The starting design was an antibody Fv that sat across strands and loops of Lectin A from Photorhabdus laumondii subsp. laumondii, using both its heavy chain (HC) and light chain (LC).

Target: MSDWSGSVPANAENGKSTGLILKQGDTISVVAHGWVKYGRDNVEWAAPDGPVPNNPQPSSIATLVAKIANKKFAIGNGVLHKTVPVDGELILLFNDVPGTFGDNSGEFQVEVIIESRYSPLK

Starting design: VH: QVQLVQSGAEVKKPGASVKVSCKASGYTYTNAYFEWVRQAPRQGLEWMGEISFSTGETRLNQKFKDRVTMTRDTSTSTVYMELSSLRSEDTAVYYCARSDIIVNMAYWGQGTLVTVSS VL: DIVMTQTPLSLSVTPGQPASISCRSSQSLDDPDVLGLFYWYLHKPGQPPQLLIYETSIRLSGVPDRFSGSGSGTDFTLKISRVEAEDVGVYYCMQDLELPYTFGGGTKVEIK

Folding the sequences together gives this model.
Amino acid sequence: MSDWSGSVPANAENGKSTGLILKQGDTISVVAHGWVKYGRDNVEWAAPDGPVPNNPQPSSIATLVAKIANKKFAIGNGVLHKTVPVDGELILLFNDVPGTFGDNSGEFQVEVIIESRYSPLK
Amino acid sequence: QVQLVQSGAEVKKPGASVKVSCKASGYTYTNAYFEWVRQAPRQGLEWMGEISFSTGETRLNQKFKDRVTMTRDTSTSTVYMELSSLRSEDTAVYYCARSDIIVNMAYWGQGTLVTVSS
Amino acid sequence: DIVMTQTPLSLSVTPGQPASISCRSSQSLDDPDVLGLFYWYLHKPGQPPQLLIYETSIRLSGVPDRFSGSGSGTDFTLKISRVEAEDVGVYYCMQDLELPYTFGGGTKVEIK
């Protein structure tokens, strides 16, 4: 059972708001799958971990990432048991270059589990 | 396309306060952070703090935290920075910048010159 | 606070020649999970600063491919393969790993 599941469109330049409000010290896990197209060439496809091997991109371009507050985090195909380092809403996005989202299509399917909530009084 | 338009230049005396506004236009305000950066004459860029447009929560450079207040008005798409107890060393151009969801400080306003002199 | 040290302080470059700017951080900017972290801005005369490169090496859309960024850890470099008149201004590196965000002291690029 996930605390959130949904899709992250590759053309959503403002990302996907999950509505999950996280606090520093919370532990989460994320899993993702699917294919997206980030250009018009037939080699410009990406999984959540990034572009197909025969069309590599710099570092984190065309990967699934998260934003919490004003910090961006690697997600890819998933992360397990990660401690949240700042307070904020979990935003998911396809990490493309600003201004290049118009040619993008497809979406990732993503599930998020909040495994524990930090509480200083427990 | 995002555009940031700041209020006009100000001349202030030491001890006064100044409030600079930054009005945003465009479709992409959701989940945005606004940053304030200043540049004194012949100096580099200095980050002062940021405000979440959606929640109004702020994170401030500790150097300024006792003198700076940042607020926003969602109905007018405007953010504000107020700096109190002005000194001559606060003479600078004050910029607002918007962090894109993807990149920090992607869009900048035109700057507001604040001059502090007696 | 993370100190960002740029060298050189200024460059005077013949048009069409390469330029190289270094930025050194007082602590490593590598992080296994956090992305972004290192940026290059250009402050042209009479204009606000403009973002050129984010995440060390990624050019913003519309930035000419003669600009390239590289680096890791504490050492970062911006290269301009052929300097043009429109490239004149002050270049700043910036980190956002920790608050406060901090900029380098700037490198002024001029045409001879």

Numbering runs sequentially along each chain, and binder residues carry HC or LC. The third HC loop lay against target Lys67, Lys72 and Pro98, the first LC loop ran along target Lys72 to Ala74, and side chains from both chains surrounded target Asn70. All structures and effects on binding were computed rather than measured, reflecting how a structure prediction model judged the interface.

## Mutant 1

LC S61L replaced a serine in the second LC loop that only grazed target Val97 and Pro98. The calculation favored it, and it became the parent sequence. The leucine rested against target Gly99 and Thr100, probably covering loop surface that the short serine left exposed.

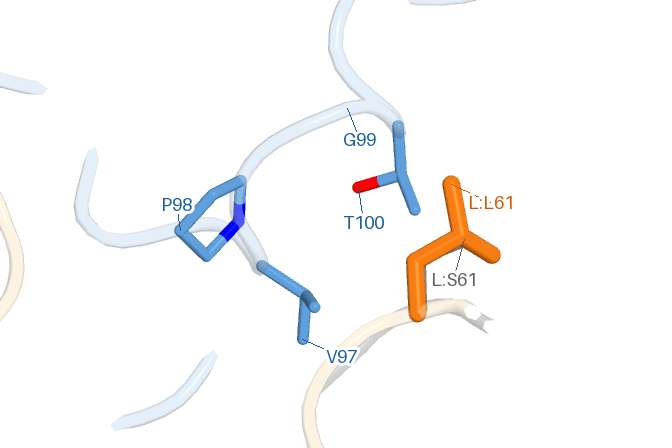
LC S61L beside target Val97 to Thr100, with the old side chain gray, the new one orange and target residues blue. In every panel, a dashed line is a polar contact in that particular model; the text counts only contacts that most of the models share.

## Mutant 2

HC Y29M, Y33V and I102N came with LC Y54L. The old residues touched, respectively, target Asn14; Ala69 and Asn70; Lys72, Pro98 and Phe101; and Pro98. This mutant was strongly disfavored. None of the replacements kept a firm contact, and two HC glutamates lost their hydrogen bonds to target Asn70. Removing aromatic rings and putting a polar amide beside nonpolar surface may both have contributed.

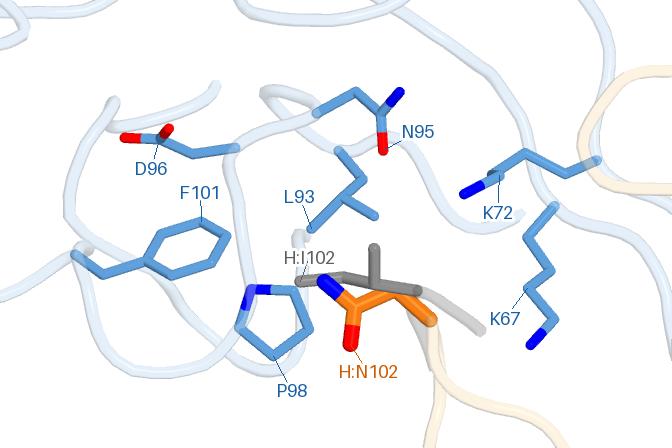
HC I102N near target Lys72, Pro98 and Phe101.

## Mutant 3

LC L35D changed a leucine nestled among target Ser60, Val65, Lys72, Phe73 and Ala74. It was expected to hurt badly. Aspartate kept the backbone hydrogen bond with target Lys72 but none of the packing. This largely nonpolar patch probably offered a charged group little in return for shedding its water.

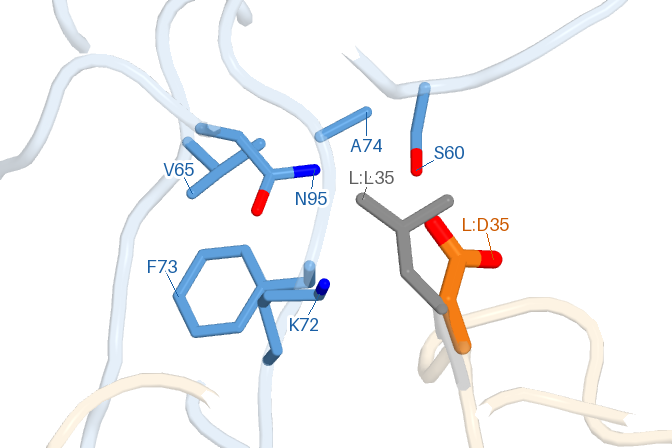
LC L35D among target Val65, Lys72 and Phe73.

## Mutant 4

HC S99T added a methyl group to a serine that brushed target Asn70. The calculation was indifferent, and the parent sequence stayed. Threonine only skimmed target Lys67 and Asn70, apparently too lightly to matter.

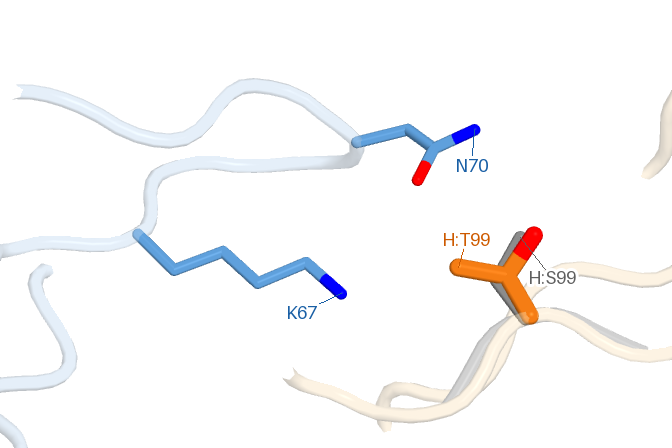
HC S99T near target Lys67 and Asn70.

## Mutant 5

HC E35Q and E50Q neutralized the glutamates that hydrogen-bonded to target Asn70. Alongside them, LC D33V replaced an aspartate that paired with target Lys82 and the Ala74 backbone, and LC I58N changed a neighbor of target Ile61. The calculation disfavored the set. The Ile61 contact survived, but those hydrogen bonds and the salt bridge disappeared, with valine lying against target Phe73 and Lys82 instead. The acids probably suited these polar partners better, though none was tested alone.

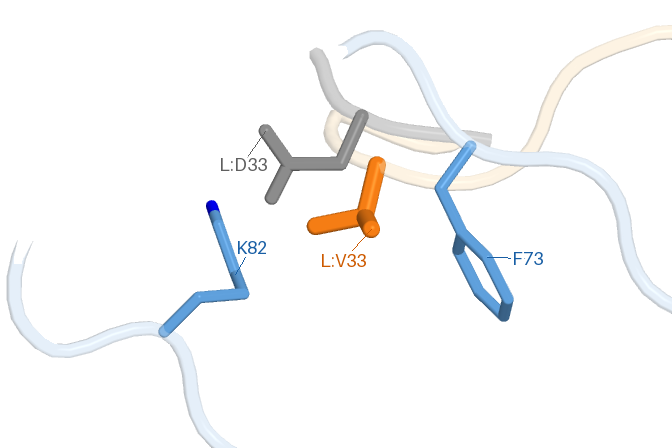
LC D33V beside target Phe73 and Lys82.

## Mutant 6

HC D100T was combined with LC L37V, L61S and Y101H. HC Asp100 had a backbone hydrogen bond to target Lys67, LC Leu37 had no stable contact, LC Leu61 covered target Gly99 and Thr100, and LC Tyr101 hydrogen-bonded to target Asn70. Together the substitutions were expected to hurt. The backbone bond persisted, but serine and histidine made only glancing contacts, and both HC glutamates let go of Asn70. Loosening at either site could explain the result.

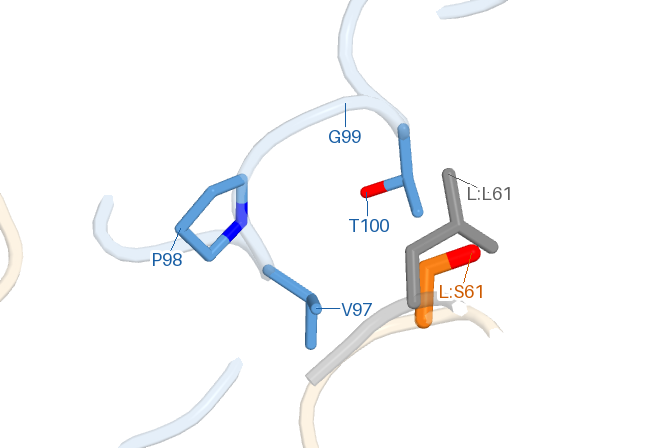
LC L61S beside target Val97 to Thr100.

## Mutant 7

LC Y101L removed the tyrosine that hydrogen-bonded to target Asn70. The calculation disfavored it. Leucine made no lasting contact, and HC Glu35 also lost its bond to Asn70, suggesting that the tyrosine helped organize this polar cluster.

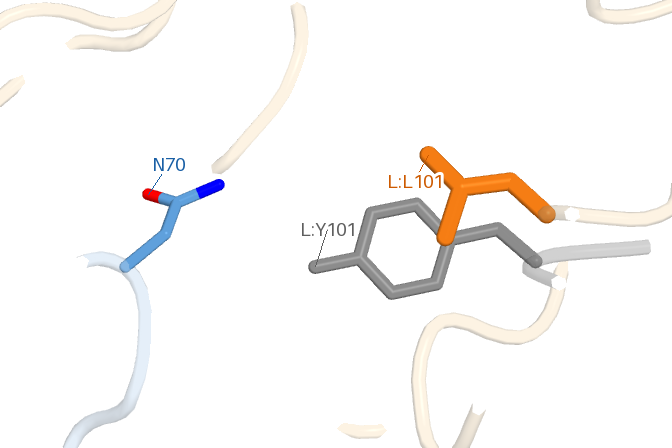
LC Y101L near target Asn70.

## Mutant 8

HC Y33V, now alone, replaced the ring lying on target Ala69 and Asn70. It was expected to hurt. Valine scarcely reached Asn70 and was probably too short to cover this loop.

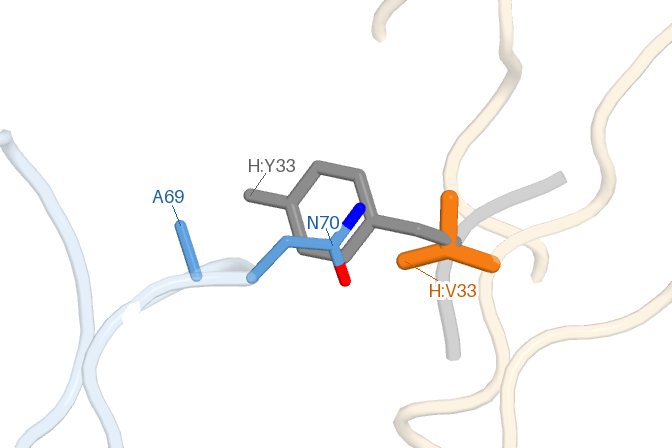
HC Y33V beside target Ala69 and Asn70.

## Mutant 9

HC I101W enlarged a residue that touched target Asn14, Lys67 and Leu93. The calculation strongly disfavored it. Tryptophan kept the backbone bond to Lys67, traded Leu93 for target Ile91 and gained a hydrogen bond to the Asn14 backbone, which hardly explained the penalty. However, HC Asp100 now lay near the like-charged target Glu13, so the bulk may have forced an awkward fit.

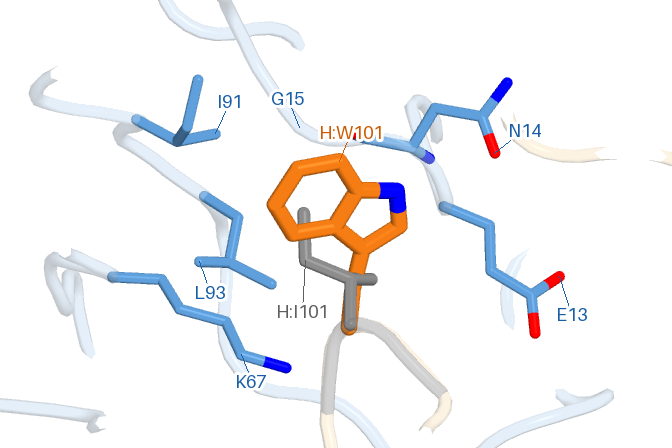
HC I101W among target Glu13, Asn14, Lys67 and Ile91.

## Mutant 10

HC N31G, I101A, I102T and V103A all shortened side chains. HC Asn31 had touched target Ile91, the isoleucines had covered a surface including target Lys67, Leu93, Pro98 and Phe101, and HC Val103 had no regular partner. The combination was disfavored by the calculation. Glycine lost Ile91, while HC Ala101 and Thr102 kept most of the earlier contacts. LC Leu35 also slipped off target Ser60 and Val65. Reduced nonpolar burial was a plausible cause, but no single substitution could be blamed.

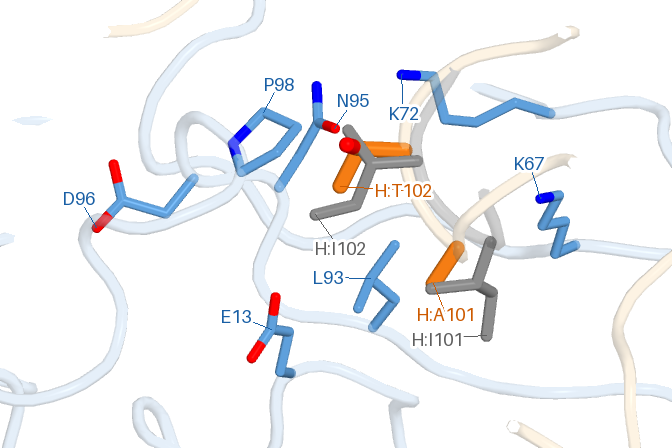
HC I102T and I101A near target Lys67, Leu93 and Pro98.

## Mutant 11

HC S99H put a ring where serine had lightly touched target Asn70. It was expected neither to help nor to hurt, and was not kept. Histidine hydrogen-bonded to target Lys67 and leaned on Asn70, but neighboring HC residues lost contacts with those same partners, so gains and losses may have cancelled.

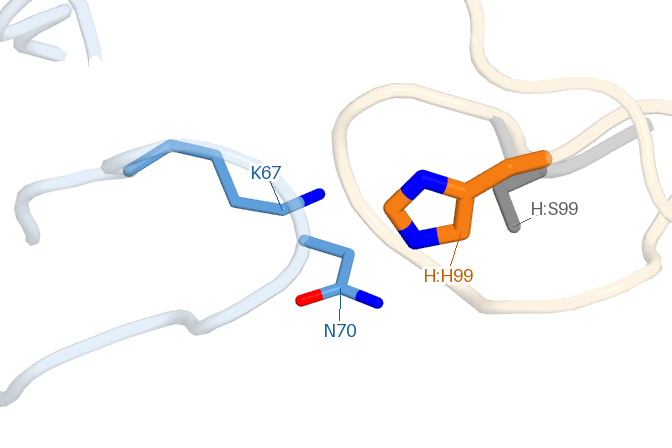
HC S99H near target Lys67 and Asn70.

## Mutant 12

HC D100T and LC L61S returned, at the contacts with target Lys67 and with Gly99 and Thr100. They were joined by LC D31H, at a position without stable contact, and LC V34R, beside target Phe73. The calculation had no clear preference, leaving the parent sequence in place. Threonine kept the backbone bond, arginine lay against Phe73 and target Lys71 despite the like charge, and serine hydrogen-bonded to the target Pro98 backbone. The new contacts may have offset the leucine's loss.

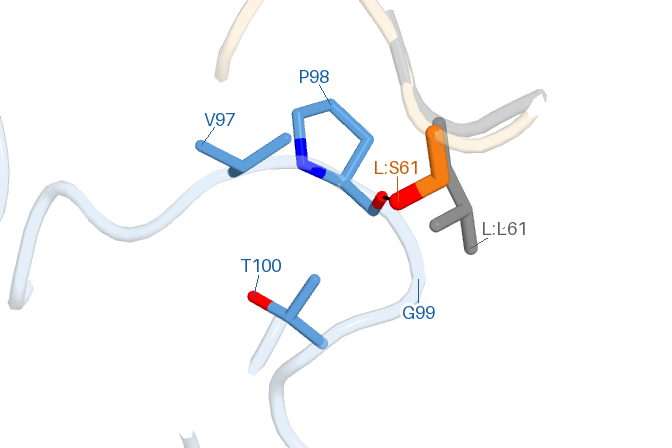
LC L61S near target Pro98, Gly99 and Thr100.

## Mutant 13

HC I101A, on its own, trimmed the isoleucine touching target Asn14, Lys67 and Leu93. It was expected to help, and joined LC S61L in the parent sequence. Alanine retained Asn14, Leu93 and the backbone bond to Lys67. Meanwhile HC Ile102 reached target Asn95, and LC Glu55 formed a salt bridge with target Lys72, although disfavored mutants had shown that bridge too. Taken with the tryptophan result, this suggested that a small side chain let the loop settle more easily. It also pointed to the accompanying substitutions as the trouble in mutant 10.

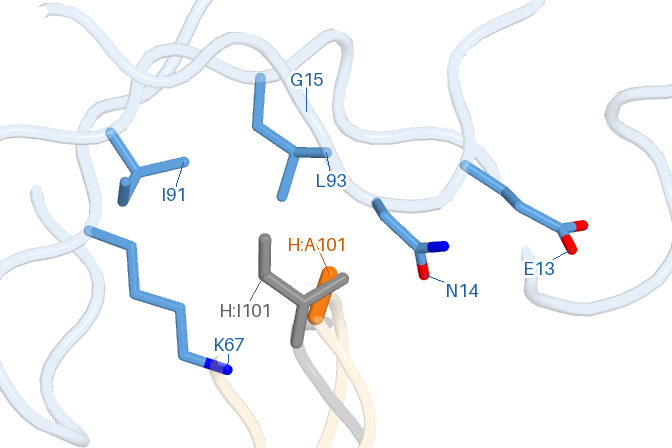
HC I101A among target Asn14, Lys67 and Leu93.

## Mutant 14

HC N31H, Y33F and D100A came with LC L97A. HC Asn31 had grazed target Ser17 and Ile91, HC Tyr33 had covered target Ala69 and Asn70, and the other two had made backbone hydrogen bonds to target Lys67 and Lys71, respectively. The calculation slightly favored this mutant, and all four substitutions entered the parent sequence.

Histidine settled against target Asn14 and Ile91, and phenylalanine added Lys67 to the ring's contacts. HC Ala100 exchanged its bond for contact with target Pro98, while LC Ala97 kept its own. HC Ala101 now made backbone bonds to target Glu13 and Asn14 as well. Closer packing may have helped, but the credit could not be divided.

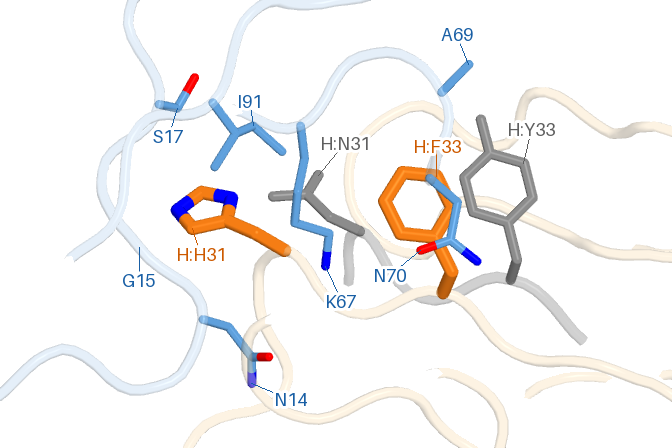
HC N31H and Y33F near target Asn14, Lys67, Asn70 and Ile91.

## Mutant 15

HC F33Y, A100T and A101I were combined with LC A97L. These changed the ring over target Asn70 and the alanines at target Pro98, at Glu13, Asn14 and Lys67, and at Lys71. The set was expected to hurt and was not carried forward. The binder shifted, and isoleucine packed against target Ile91 and Leu93 but lacked the backbone bonds to Glu13 and Asn14. The second HC loop also lost hydrogen bonds to target Glu89 and Ala69. Crowding was again plausible, though not isolated here.

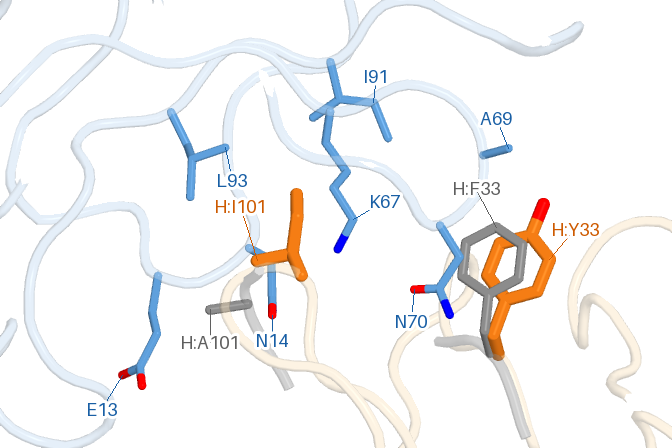
HC A101I and F33Y near target Asn14, Lys67 and Asn70, with the old binder laid onto the new pose.

## What the predictions favored

Mutant 14 was the best overall, and the calculation strongly favored it over the start, with a confidently modelled interface. It carried HC N31H, Y33F, D100A and I101A, plus LC S61L and L97A.

Final design: VH: QVQLVQSGAEVKKPGASVKVSCKASGYTYTHAFFEWVRQAPRQGLEWMGEISFSTGETRLNQKFKDRVTMTRDTSTSTVYMELSSLRSEDTAVYYCARSAAIVNMAYWGQGTLVTVSS VL: DIVMTQTPLSLSVTPGQPASISCRSSQSLDDPDVLGLFYWYLHKPGQPPQLLIYETSIRLLGVPDRFSGSGSGTDFTLKISRVEAEDVGVYYCMQDAELPYTFGGGTKVEIK

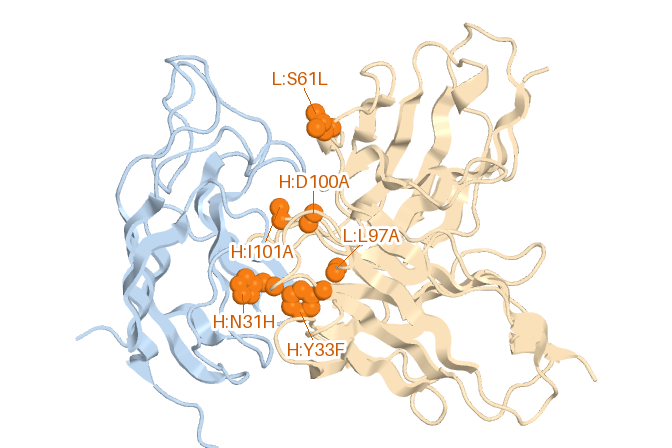
The whole final complex, with the target pale blue, the binder pale orange and side chains that differ from the start as orange spheres.

The predictions favored nonpolar cover for this lectin's nonpolar patches: leucine at LC 35 against target Val65 and Phe73, leucine at LC 61 over target Gly99 and Thr100, and probably isoleucine at HC 102. Around target Asn70 they favored an aromatic ring at HC 33 and, on evidence from combined substitutions, glutamates at HC 35 and 50. Tyrosine was preferred at LC 101, although its hydrogen bond was absent from the final model. At HC 101 they favored a small alanine, with the backbone supplying the hydrogen bonds, while HC 99 tolerated some variety. The changes to avoid, by these predictions, were a negative charge at LC 35, bulk at HC 101, and stripping the rings and hydrogen-bond partners from around target Asn70.